The target was the transcriptional activator HlyU from Paracoccaceae, possibly just one domain of it.

Target sequence: MSILSRLFGRRGGGIADAPEPERHGDYAIYPEPIAEKEGFRVAARIELEIDGETKSHRMIRADICTTHEAAVSLTLVKARQLIDQQGPRIFG

Starting nanobody, numbered sequentially along the chain: QVQLVESGGGLVQAGGSLTLSCVASGRTSSIHAMGWFRQAPGKEREFVAAINWIDGSTNYADSVKGRFTISRDDAKNTVYLQMNSLKPEETAVYYCAAARFDGILPEEKYYDYWGQGTQVTVSS

Structure prediction before any mutation:
Amino acid sequence: MSILSRLFGRRGGGIADAPEPERHGDYAIYPEPIAEKEGFRVAARIELEIDGETKSHRMIRADICTTHEAAVSLTLVKARQLIDQQGPRIFG
Amino acid sequence: QVQLVESGGGLVQAGGSLTLSCVASGRTSSIHAMGWFRQAPGKEREFVAAINWIDGSTNYADSVKGRFTISRDDAKNTVYLQMNSLKPEETAVYYCAAARFDGILPEEKYYDYWGQGTQVTVSS
């Protein structure tokens, strides 16, 4: 493991590690909007730890927002809905 | 690695119907969406339809809405495209595509795996 990965903490949006996620029950939601020509596309990585193993799911939606902040907000709404509707099925 | 194999293409008269199939094999647990694109001679490849493998939702290009239906068979790792009321301008190579992320987007850049295509020819 590189010493650099340990020096770049997660506070304040770390470089090597993901920023602090939004929690929804036991799930962690990482908003990751995608820059597009017209704005920011709604996208997230959703994680859940099961028996010490981290399961990961990548969600991308057609929605595009004009600002990054709007895209983050809508991403959280959509991700929470996905978790509520599908639960751990999203990990296959 | 995922392999996609299309079948069901052929020659059909205008107004006719055809069903395309695409079978996925390999590490299919990584597939969260599957869809169809098509490319007519001298044109760019364009989106036709996609289906979300997680929740079953669908997306269709405006030009095919109401005439084409995408469906899936989870047990066979297969997606189908039922094409009705076919028009001569729908003559193209039809490609199956699959995405590793949960989404049914019309942009081909979001699809990670592609088949070799199957020819559909609609005669007038």

Every structure and outcome here was a computed prediction, and none was tested at the bench.

The first design, L105R, ranked far worse than the starting nanobody, our initial template. In the binder's CDR3 loop, L105 had rested against target residues I60, R61 and A62. With arginine, the complex could not be modelled reliably. A positive charge beside the target's R61 was probably a poor substitute for a hydrophobic side chain.

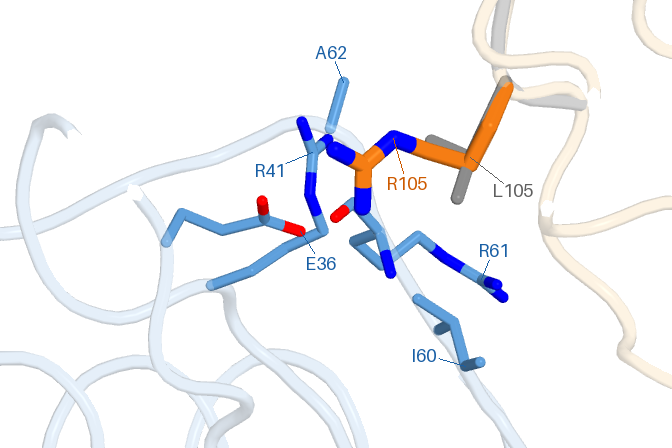
L105R overlaid on the template's pose near target I60, R61 and A62, with the old side chain gray, the new one orange and target residues blue. Here and below, any dashes link polar atoms that lie close in one sampled model; the discussion ignores those that don't recur across predictions.

D102Y also ranked far worse. This CDR3 aspartate had hydrogen-bonded to target H57, paired its backbone with those of R58 and I60, and formed a salt bridge with R61. Tyrosine left the placement uncertain, perhaps because a bulky neutral ring could not replace a short acid along this target strand.

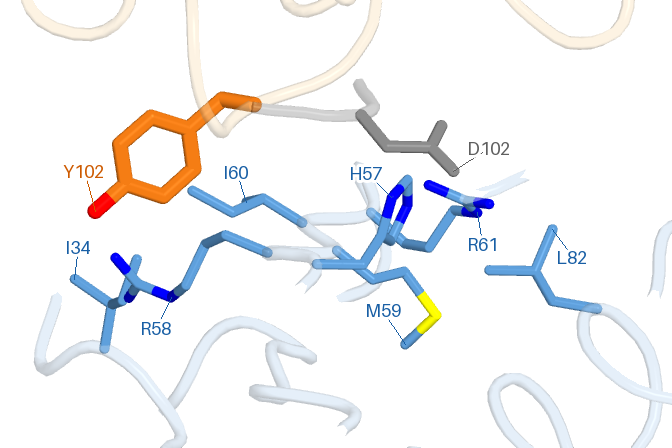
D102Y overlaid on the template's pose, with target residues H57 through R61.

With G103L+E107L+Y110L, all in CDR3, the ranking fell a long way. The binder's G103 had only grazed target I60 and R61, but E107 had formed a salt bridge with target R41, and Y110 had hydrogen-bonded to E36 and R41 while lying against R41 and I60. Leucines offered none of that polar chemistry, and no dependable arrangement emerged.

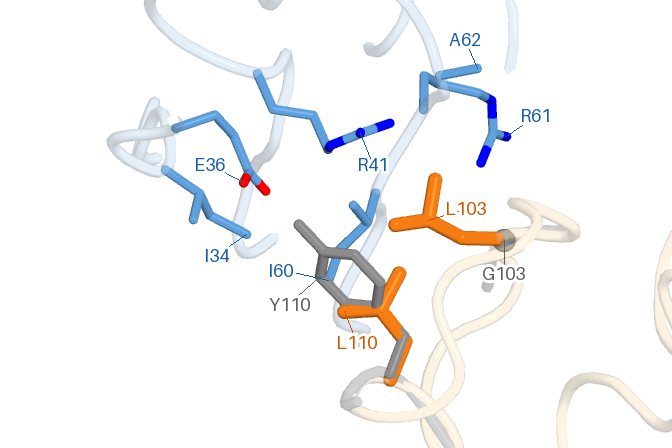
Y110L and G103L on the template's pose, near target E36, R41, I60 and R61.

Next came I54D+G103I+E107W, which ranked much worse. In CDR2, I54 had leaned on target H57 and the helix residue Q86. The design made that hydrophobic contact point acidic, enlarged the glycine and removed the charge facing target R41. Any of these might explain why its position was unresolved.

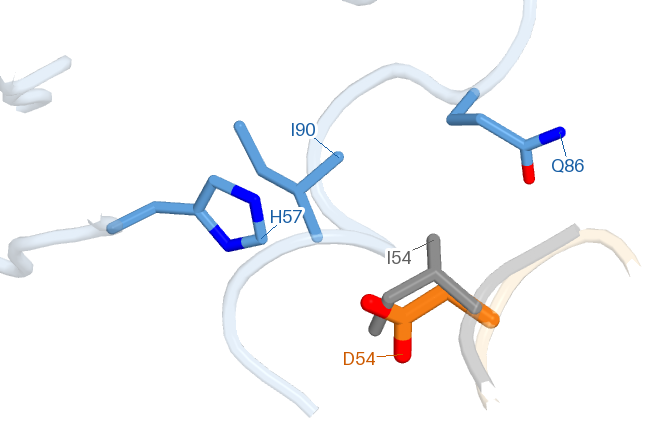
I54D on the template's pose, beside target H57, Q86 and I90.

G103A+L105F+Y110F ranked far below the template. These swaps added a methyl group at the glycine, set a ring where leucine had met target I60 through A62, and deleted the hydroxyl facing target E36 and R41. Modest as each looked, together they gave no trustworthy complex.

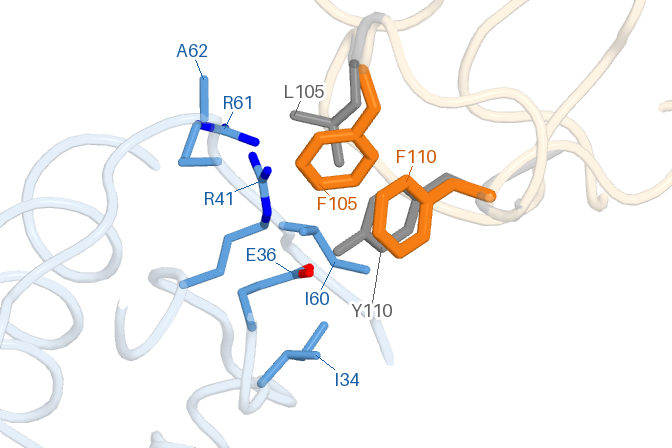
L105F and Y110F on the template's pose, with target E36, R41, I60, R61 and A62.

The single swap F101R ranked far worse. The binder's CDR3 phenylalanine had lain against target R58 and I60, whereas the arginine version found no convincing position. I would infer that a long, positively charged side chain was unwelcome next to the target's own arginine.

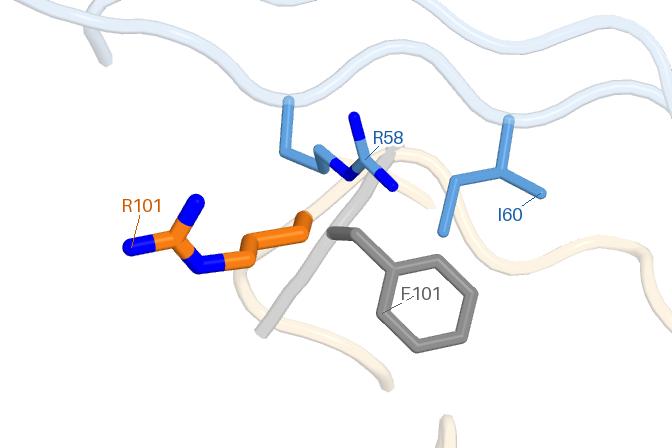
F101R with target R58 and I60.

For D55E+D102T+Y110F, the ranking was again much worse. D55, in CDR2, had only brushed target Q86, and glutamate kept its charge. The other swaps removed the acid that paired with target R61 and the hydroxyl facing E36 and R41. These seemed likelier culprits, though the model was too uncertain to show new contacts.

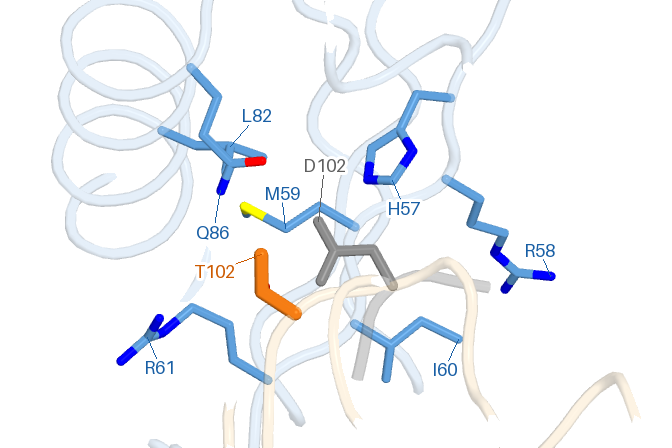
D102T with target H57 through R61, L82 and Q86.

D102M+L105V+E107W ranked far worse as well. It removed the binder's acidic partners for target R61 and R41 and shortened the leucine beside I60 and A62. No reliable complex resulted. Lost charge pairing was a plausible cause, so this said little about valine itself.

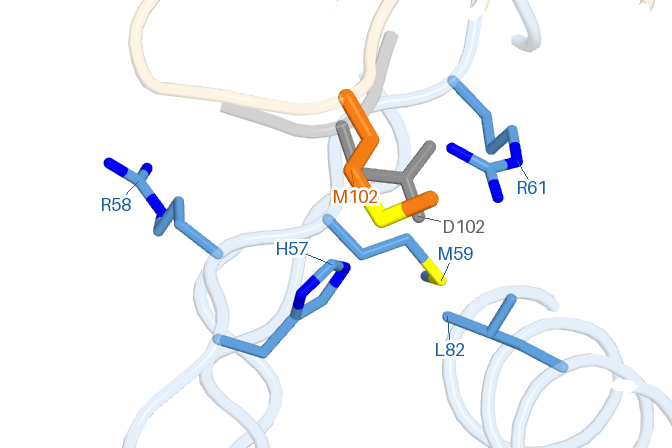
D102M on the template's pose, near target H57, R58, M59 and R61.

The combination F101L+G103D+Y110I brought a large drop in rank. It replaced the binder's rings on target I60 with aliphatic side chains and put an acid near target R61. Whatever attraction that acid offered, the nanobody could not be placed with confidence, and the swaps' effects could not be separated.

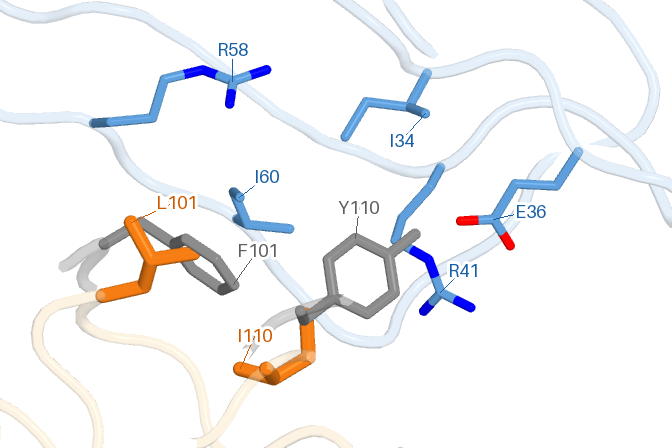
Y110I and F101L with target I34, E36, R41, R58 and I60.

D102Q ranked far worse. Glutamine could in principle still hydrogen-bond to target H57, but it was longer than aspartate and had no charge for R61. The complex became uncertain, suggesting that polarity alone was not enough here.

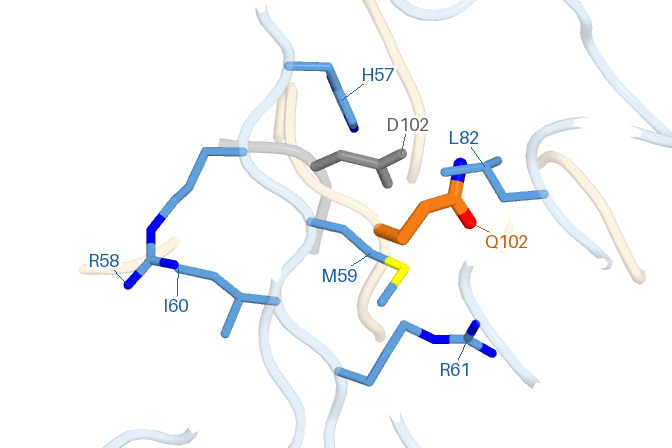
D102Q with target H57 through R61 and L82.

L105I ranked far better and became the template. Isoleucine kept the leucine's contacts with target I60, R61 and A62 and also reached R41. Branching closer to the backbone presumably fitted the same hydrophobic bulk more snugly into this patch. The gain came even though the binder's E107 now sat close to the like-charged target E36.

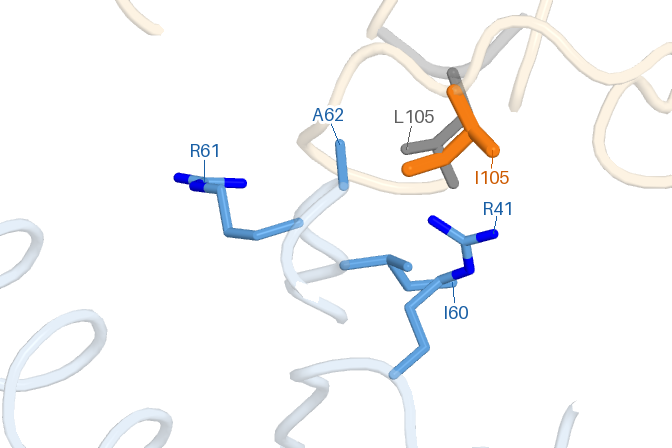
L105I with target R41, I60, R61 and A62.

Against this new template, G103N ranked much worse. The binder's glycine had made only glancing contact with target I60 and R61, yet asparagine left no credible placement. Those contacts did not explain the loss. Perhaps the loop needed a backbone shape that glycine adopts easily, or had no room for a side chain.

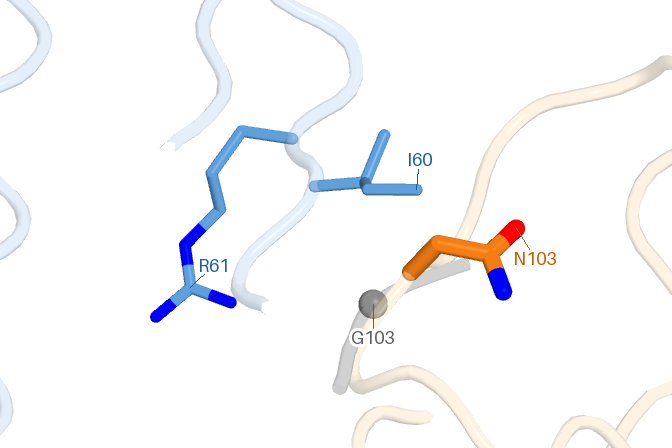
G103N beside target I60 and R61.

D102L+K109N+Y110D landed far below the template. The first two swaps gave up the binder's salt bridges to target R61 and E36, respectively, and the last put an acid where tyrosine had hydrogen-bonded to E36. Lost attraction and new repulsion could both have contributed to the unresolved complex.

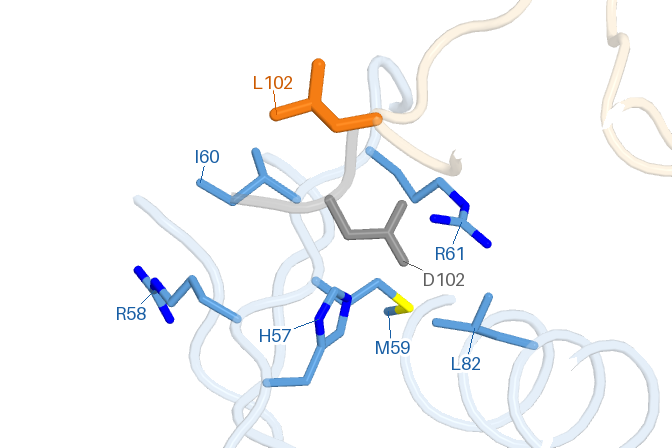
D102L with target H57 through R61 and L82.

Y110F, now on its own, ranked worse. The ring still lay against target R41 and I60, but the hydrogen bonds to E36 and R41 disappeared with the hydroxyl, and the binder's I105 lost contact with R41. In this template, a ring without its polar tip seemed to fit less well.

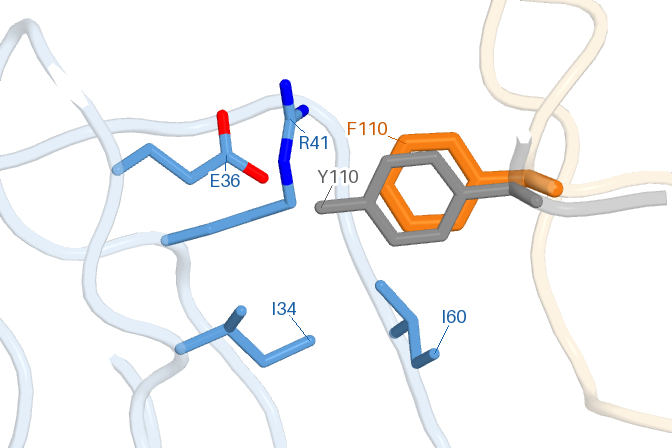
Y110F with target I34, E36, R41 and I60.

With H32I+D55H+I105W, the design ranked far worse. H32 in CDR1 had lightly touched target H57 and I90, as D55 had Q86, while I105 had nestled among R41, I60, R61 and A62. The model offered no firm arrangement. Crowding by tryptophan was a reasonable suspicion, although the other swaps could have mattered too.

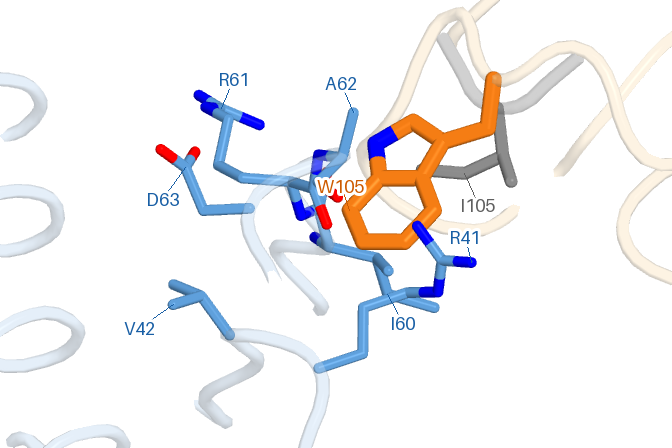
I105W on the template's pose, near target R41, V42 and I60 through D63.

S29E+W53L+F101H ranked better, and all three swaps were carried into the template. Binder positions 29, in CDR1, and 53, in CDR2, had no consistent target contact before or after. Histidine at 101 kept the phenylalanine's contacts with target R58 and I60, as a flat ring might.

Elsewhere, the binder's H32 now rested against target H57 and hydrogen-bonded to it. D102 gained contact with target M59 but lost its backbone pairing with I60 and a backbone hydrogen bond to R61, while I105 slipped away from R61. The interface appeared to have resettled, and no single swap could take the credit.

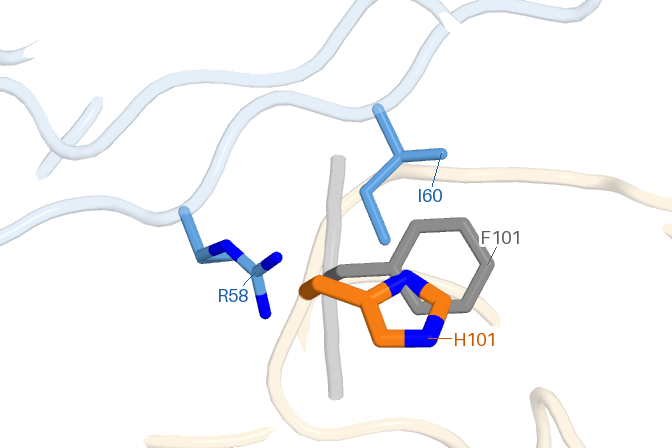
F101H with target R58 and I60.

Y110M ranked about the same, so the template kept its tyrosine. That residue had been touching target I34, R41 and I60 and hydrogen-bonding to E36 and R41, whereas methionine retained only the contact with I60. The contacts did not explain why this cost so little. Since methionine also lacked a hydroxyl, lost hydrogen bonds seemed an incomplete account of the earlier phenylalanine result, although the templates differed.

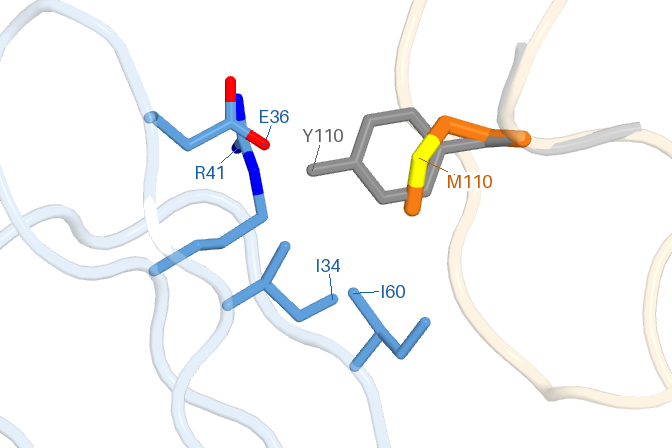
Y110M with target I34, E36, R41 and I60.

The best design overall was therefore S29E+W53L+F101H+L105I. It ranked far better than the starting nanobody, and its interface was predicted with confidence.

Final sequence: QVQLVESGGGLVQAGGSLTLSCVASGRTESIHAMGWFRQAPGKEREFVAAINLIDGSTNYADSVKGRFTISRDDAKNTVYLQMNSLKPEETAVYYCAAARHDGIIPEEKYYDYWGQGTQVTVSS

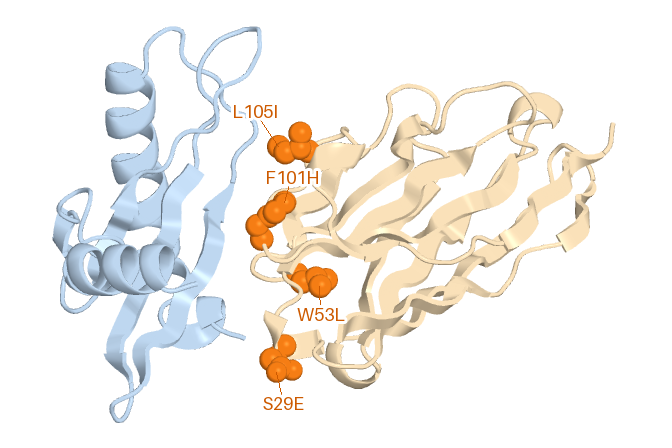
The whole final complex, with the target pale blue, the binder pale orange and side chains that differ from the start as orange spheres.

So what did this target want from a binder? The predictions favored a CDR3 laid along the target strand from H57 to R61, with a short acid at binder position 102. In the final model, that aspartate hydrogen-bonded to H57 and to the backbone of I60, paired its own backbone with R58 and formed a salt bridge with R61. Every design that replaced it, or the neighboring G103, ranked far worse.

Around target I60, the predictions favored a ring at binder position 101, either phenylalanine or histidine, and a compact hydrophobic residue at 105, where isoleucine gave the only improvement traceable to a single swap. At 110, tyrosine outranked phenylalanine, while methionine roughly matched tyrosine.

Toward the edges, the best model paired the binder's E107 with target R41 and K109 with target E36. The binder's H32 met target H57, and I54 covered H57, Q86 and I90. These positions were only changed in combinations, so their individual importance remained less certain.

The predictions argued against arginine at binder positions 101 or 105, beside the target's own arginines, against losing the acid at 102, and against adding a side chain at 103. Large aromatics at 105 also looked unpromising, though they were only tried alongside other swaps.